Scientist: How can a small protein grip a surface built largely from alanine, leucine and proline, with charged side chains scattered among them? That site belongs to an alphaproteobacterial protein required for attachment to host cells, and the binder has 78 residues.

The target is: MLFLTTGTWVVVADGAKALLLENTGTAEAPQLRVVEKMAIDNPPTREQGTDQPGRMDGPGPAPRSAMEQTDFHRLAEEGFARDLAADLGARLEAGEMKRLVLAAPPQMLGSLRAAMGPALAGAVVAELPKTLTGHPTSEIARIVADHLAGMPA

The starting binder is: MRRRERERLTYEENLEFLRERAPEFAQRVKAPIRWIFEGPGEGGVTREEFRKAIEVNLDNRQDLTKEEYEEYRRALDE

Predicted starting complex, target first:
Amino acid sequence: MLFLTTGTWVVVADGAKALLLENTGTAEAPQLRVVEKMAIDNPPTREQGTDQPGRMDGPGPAPRSAMEQTDFHRLAEEGFARDLAADLGARLEAGEMKRLVLAAPPQMLGSLRAAMGPALAGAVVAELPKTLTGHPTSEIARIVADHLAGMPA
Amino acid sequence: MRRRERERLTYEENLEFLRERAPEFAQRVKAPIRWIFEGPGEGGVTREEFRKAIEVNLDNRQDLTKEEYEEYRRALDE
């Protein structure tokens, strides 16, 4: 059983932005302070489904820049994950952050795992495979606290 | 021929190292250790990398008595 204790950080991210939050409250009444916001410009990848109705009736799939746009979008997300992991690693080494919970979509969690050094990975208390970057901090606190209270069930 | 302290060791090899030195602590960190090996340590980690990660966990936990912390710290330093 885990708790969102005082001083535990909550890092919420998606492929383009992150909120670095710290619990300045207690485990029973968490209050997340915004330490930093990080973001990059990562335009959405255009998709084209072959099974969907549309105006494309050509004799076969015509290659477009979709593969190049997908590669660029994925590379930007991987670069963002490396920058975020480096920032968090530096804060851990400096003693500013000691423990963290990560909340991000599964692909971003994978990118973060690949970018973390072992020390930073050791500081990860838990992960939530959820996109919470659009939530108010009070809801993020509640969602994370509820998740931690259920571990390890 | 020149494989030294940089040899990557598996989850089980590193966990056994910890069990031999601090068996109660090894039980308390199974979940965090799993996260390490599902990320940067998928192909294994060196003993130095493992020790550093466990030291971060040990130094930042809030569920240990002072006596437990000193015991586990000594065990890791050996």

Colleague: Every structure and binding effect here is computed, and none is measured. Each round is compared with the best design so far, initially the starting binder, which the model cannot place reliably on the target.

Scientist: Then the binder's A53, in helix 3, has no known partner. Would A53I disrupt binding?

Colleague: Yes, predicted binding suffers. The placement remains uncertain, so no contact explains why.

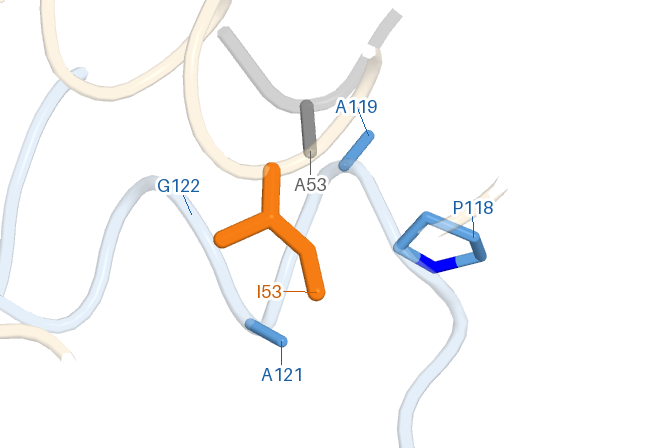
A53I near the target's P118, A119, A121 and G122, with the old side chain gray, the new one orange and target residues blue. Here and below, any dashes link polar atoms that lie close in one sampled model; only those that persist from model to model count as bonds in the text.

Scientist: G39 in helix 2 and V56 in helix 3 also lack defined contacts. Is binding diminished in the G39Y, V56A variant?

Colleague: Yes, in the model. One position gains bulk and the other loses it, but their effects cannot be separated.

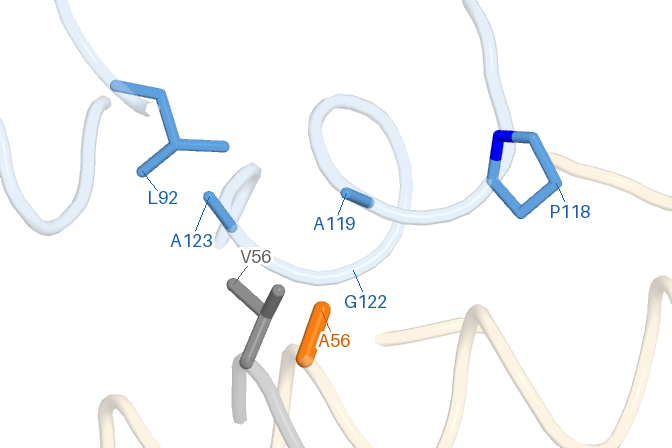
V56A near the target's L92, P118, A119, G122 and A123.

Scientist: Is binding worse or better with E49V, at another helix 3 position without a known partner?

Colleague: Worse, by prediction. Valine removes a charge and suits helices less well, though without a settled complex any explanation is a guess.

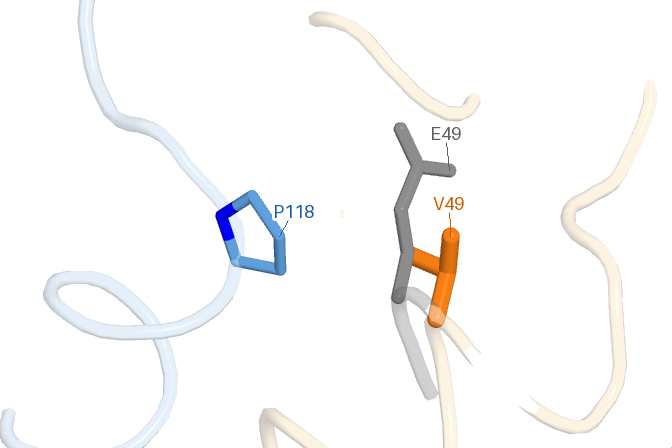
E49V near the target's P118.

Scientist: P40 in helix 2 and Q62 in a loop have no established contacts either. Can you tell me whether P40Q with Q62R improves or worsens binding?

Colleague: Neither; the pair is predicted to be neutral. The binder still has no dependable position, so we keep the original.

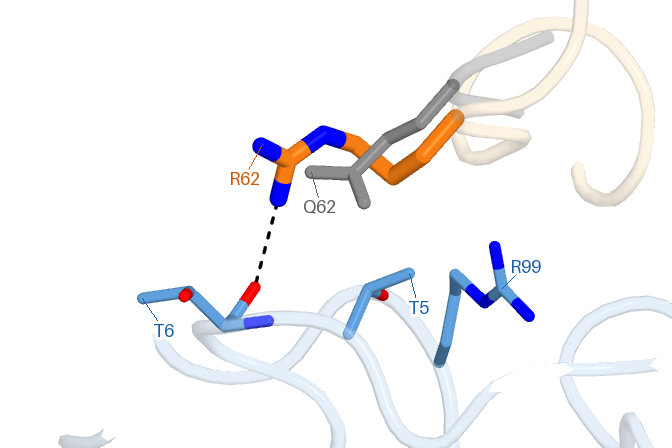
Q62R near the target's T5, T6 and R99.

Scientist: Returning to the unplaced E49, would you expect E49R to loosen the binder's hold?

Colleague: Yes, the computed hold loosens. Both removing and reversing this charge are unfavorable, for reasons the uncertain structures leave open.

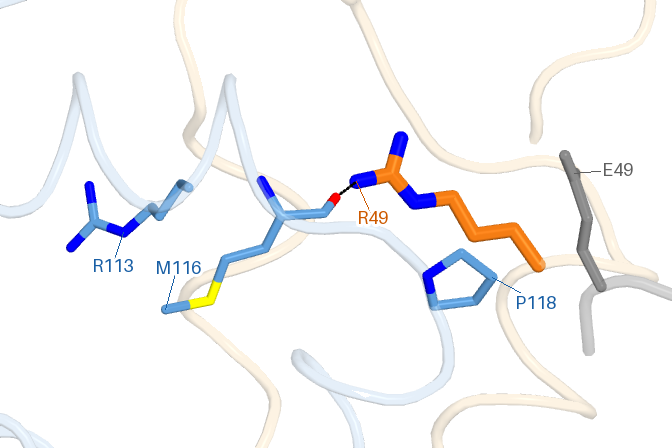
E49R near the target's R113, M116 and P118.

Scientist: W35 and I36, in helix 2, have no defined partners. Would W35F with I36V make the binder better?

Colleague: Probably not; predicted binding looks unchanged. A definite arrangement does appear, with F35 against the target's L102, L112, R113, M116 and E127, and V36 against its A121. That brings no clear advantage, so neither substitution stays.

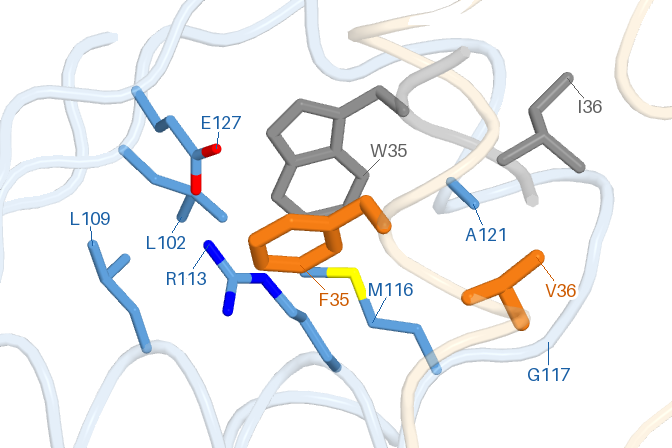
W35F and I36V near the target's L102, L109, R113, M116, G117, A121 and E127.

Scientist: So W35 remains, still without a partner. Would W35R disrupt binding?

Colleague: No, it greatly enhances predicted binding and gives the best design so far. R35 lies against the target's A121 and V124, hydrogen bonds to the V124 backbone and forms a salt bridge with E127. Arginine probably fits because its hydrocarbon stem covers nonpolar surface while its charged tip reaches polar partners.

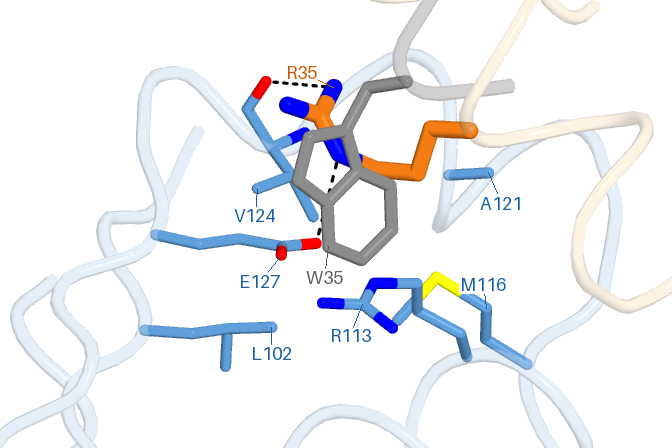
W35R near the target's L102, R113, M116, A121, V124 and E127.

Scientist: With R35 in place, the binder's V56 rests on the target's G122 and A123. Is binding diminished in the V56L variant?

Colleague: Yes, the prediction is weaker. L56 meets the target's A119 instead, and the binder's R35 gains a hydrogen bond to the A121 backbone. Leucine branches farther from the main chain than valine, which may suit this patch less well.

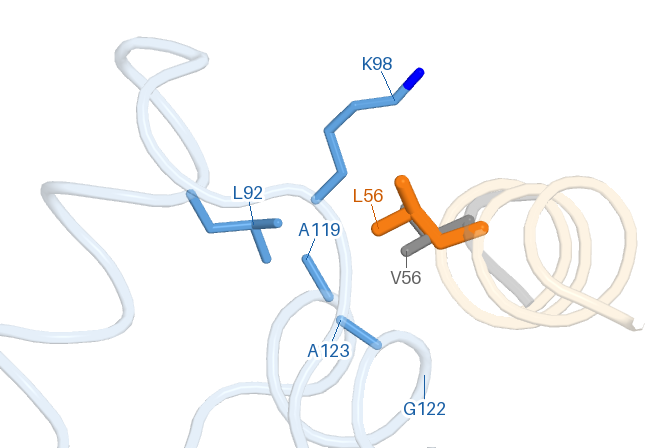
V56L near the target's L92, K98, A119, G122 and A123.

Scientist: In helix 3, E49 only grazes the target's P118, and K52 its A119. Is binding worse or better with E49R and K52A together?

Colleague: Much worse in the model, which can no longer place the binder reliably. Such slight contacts don't explain that. E49R is also unfavorable in the starting binder, but K52A may contribute here.

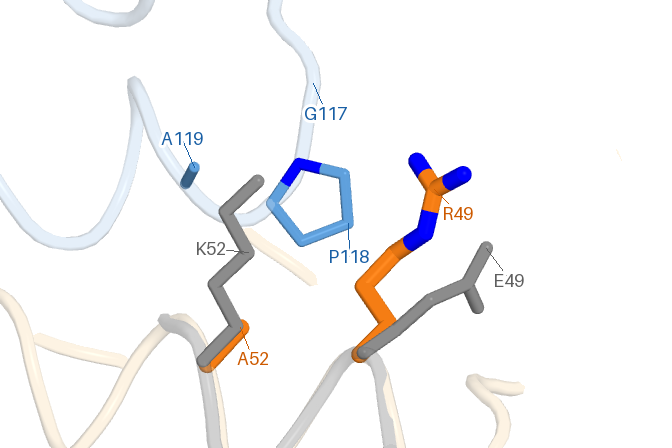
E49R and K52A, laid onto the earlier design's pose, near the target's G117, P118 and A119.

Scientist: G43 in helix 2 makes no lasting contact, while V56 still meets the target's G122 and A123. Does G43R with V56I improve or worsen binding?

Colleague: It improves predicted binding greatly, and both join R35 in the best design so far. I56 covers the target's A119 and A123, and the binder's E38 now leans on the target's R113. R43 has no consistent partner. Isoleucine adds a carbon while keeping valine's branching, and arginine may steady a helix better than glycine, but neither can take the credit alone.

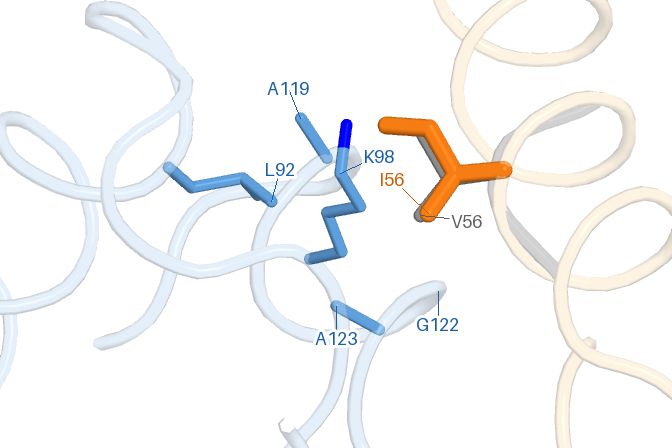
V56I near the target's L92, K98, A119, G122 and A123.

Scientist: F17 in helix 1 and A31 in helix 2 make no regular contact with the target. Would you expect F17W with A31P to loosen the hold?

Colleague: Yes, the predicted hold loosens sharply. Neither new residue engages the target, yet the binder's R35 loses its contacts with A121 and V124, including the backbone hydrogen bond. Proline may distort helix 2, or tryptophan may crowd the fold.

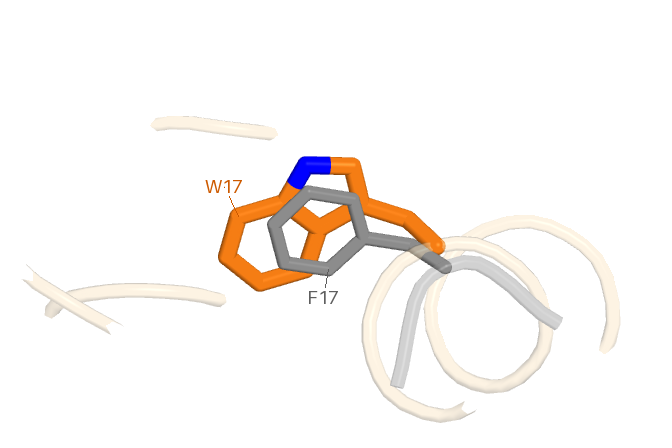
F17W, with no target residue close enough to be drawn.

Scientist: P32, also in helix 2, has no stable partner. Would P32V make the binder better?

Colleague: Probably not; the prediction looks unchanged, so P32 stays. V32 brushes the target's A121 and G122, whose backbones gain hydrogen bonds from the binder's R35 and N57, respectively. Extra contacts do not guarantee a gain.

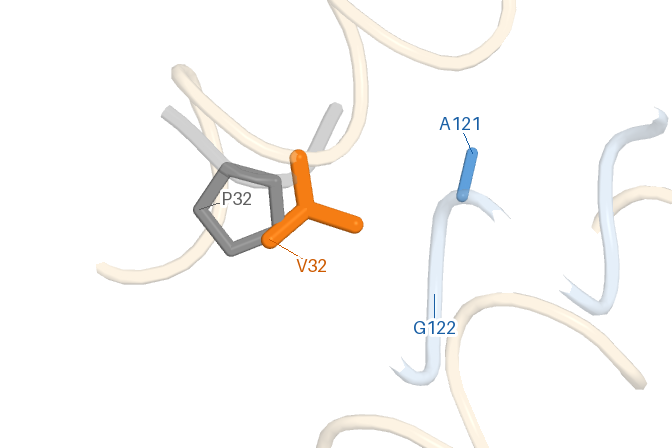
P32V near the target's A121 and G122.

Scientist: The binder's Q62 now lies against the target's L2 and F3 and hydrogen bonds to the F3 backbone. K66, in helix 4, has no regular contact. Would Q62R with K66P disrupt binding?

Colleague: Yes, predicted binding is badly disrupted. R62 gives up those contacts and sits near the target's positively charged R99. The binder's N60 now bonds to R99 through its backbone instead of its side chain. Repulsion is plausible, and the earlier neutral result with Q62R may reflect having no settled interface to lose. However, P66, which stays off the target, could also disturb its helix.

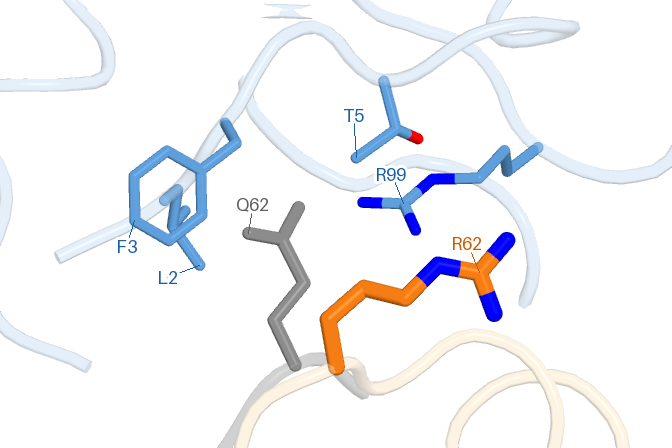
Q62R near the target's L2, F3, T5 and R99.

Scientist: The binder's I36 sits against the target's P118. Is binding diminished in the I36N variant?

Colleague: Yes, greatly, according to the model. N36 moves against the target's A121 and hydrogen bonds to its backbone, while the binder's R35 loses both A121 and V124. The polar side chain seems to abandon a good nonpolar contact and unsettle its neighbor.

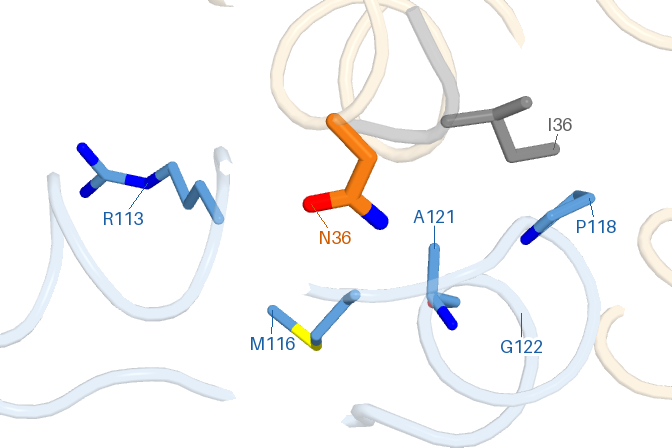
I36N near the target's R113, M116, P118, A121 and G122.

Scientist: E38 in helix 2 lies along the target's R113 and forms a salt bridge with it. The binder's R2, in a loop, has no steady partner. Is binding worse or better with R2S and E38A?

Colleague: Worse, as computed. A38 still touches R113 but cannot pair with its charge. That is the likely cost, although S2, also off the interface, may share the blame.

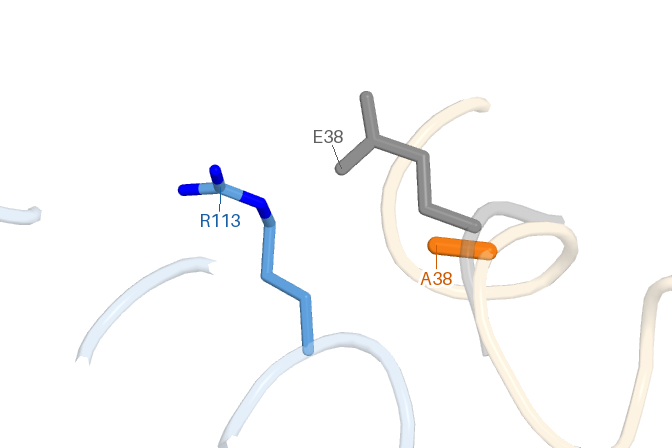
E38A near the target's R113.

Scientist: Q62 still holds the target's L2 and F3. Can you tell me whether Q62I alone improves or worsens binding?

Colleague: It worsens predicted binding severely. I62 finds no lasting contact, and the binder shifts: its E38 loses the salt bridge to the target's R113, and its I56 trades the target's A119 for L92. Isoleucine's side chain cannot hydrogen bond, so glutamine's link to the F3 backbone probably helps fix the binder's position.

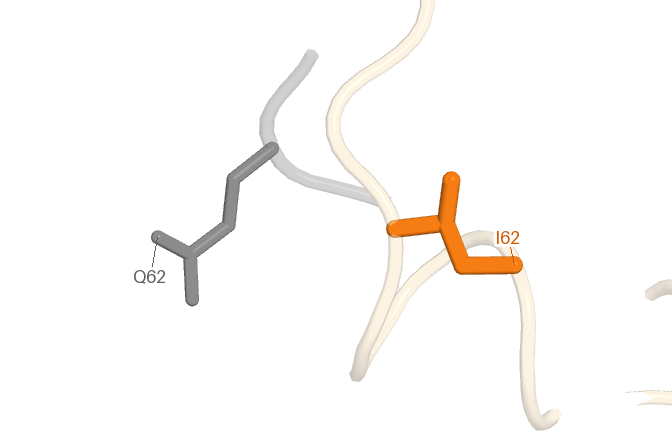
Q62I, with the old binder laid onto the new pose and no target residue close enough to be drawn.

Scientist: R35 now touches the target's M116, A121 and V124, keeping its backbone hydrogen bond and its salt bridge to E127. Would you expect R35H to loosen the hold?

Colleague: Yes, the modelled hold is far looser. H35 touches only the target's R113, and the binder's N60 loses its hydrogen bond to R99. Histidine is shorter and mostly uncharged. Like tryptophan and phenylalanine, it apparently cannot match arginine's combination of reach and charge.

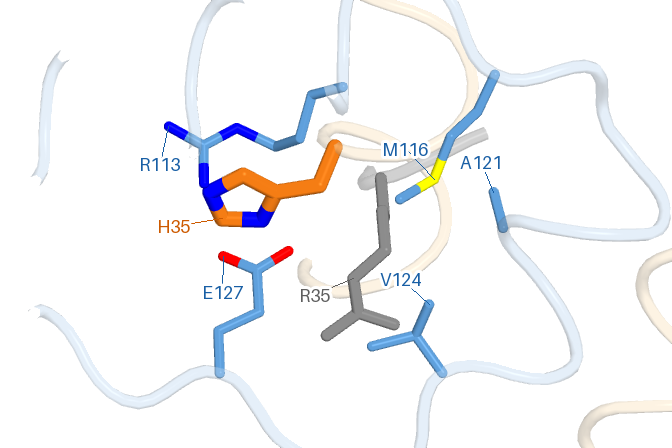
R35H near the target's R113, M116, A121, V124 and E127.

Scientist: I36 rests on the target's P118, and K52 skims its E93 and A119. Would I36E with K52Y make the binder better?

Colleague: Probably not; predicted binding looks far worse, with no trustworthy placement. A charge beside the proline ring may be costly, consistent with I36N, but the tyrosine's role is unresolved.

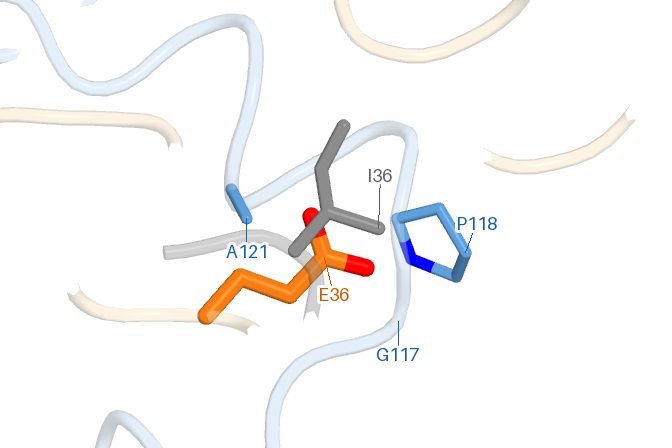
I36E near the target's G117, P118 and A121.

Scientist: The binder's A53 also contacts the target's P118. Would A53T disrupt binding?

Colleague: Yes, severely, by prediction. T53 touches P118 and A121 and hydrogen bonds to the P118 backbone, but the binder's R35 loses A121 and its N60 loses the bond to R99. Given that A53I is also unfavorable, this position may have little room for a branched side chain.

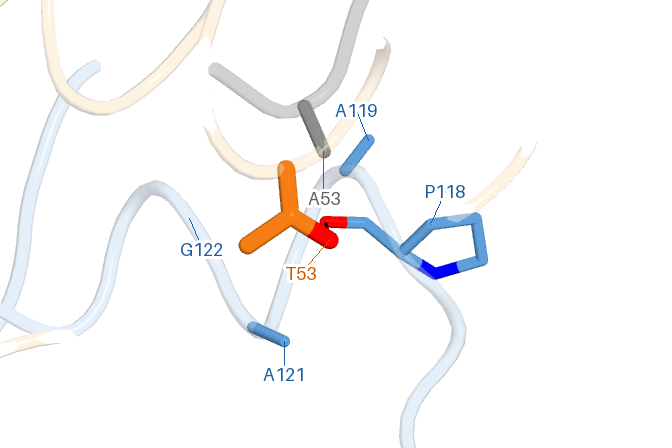
A53T near the target's P118, A119, A121 and G122.

Scientist: Which design is best overall?

Colleague: The one carrying W35R, G43R and V56I. It is predicted to bind far better than the start, with a confidently modelled interface.

Its sequence is: MRRRERERLTYEENLEFLRERAPEFAQRVKAPIRRIFEGPGERGVTREEFRKAIEINLDNRQDLTKEEYEEYRRALDE

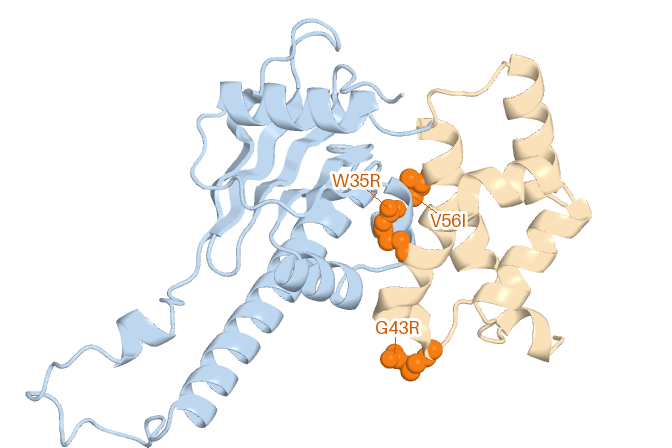
The whole final complex, with the target pale blue, the binder pale orange and side chains that differ from the start as orange spheres.

Scientist: What does this target want from a binder?

Colleague: The predictions favor a close nonpolar fit secured by well-placed polar groups. Above all, they favor arginine at binder position 35, reaching the target's E127 and V124 backbone. The binder's hydrophobic I36 and small A53 flank the target's P118, while I56 covers its A119 and A123, a gain seen only together with R43.

On the polar side, they favor the binder's Q62 bonding to the target's F3 backbone, and probably E38 pairing with its R113. The binder's P40 against A115 and M116, N60 bonding to K98 and R99, and D63 against A153 complete the interface, though their individual worth is untested.

They disfavor rings at binder position 35, polar residues at 36, branching at 53, leucine at 56 and replacing E49 or Q62. New helix prolines are suspect, and an added hydrogen bond looks a poor trade whenever it costs R35 its contacts.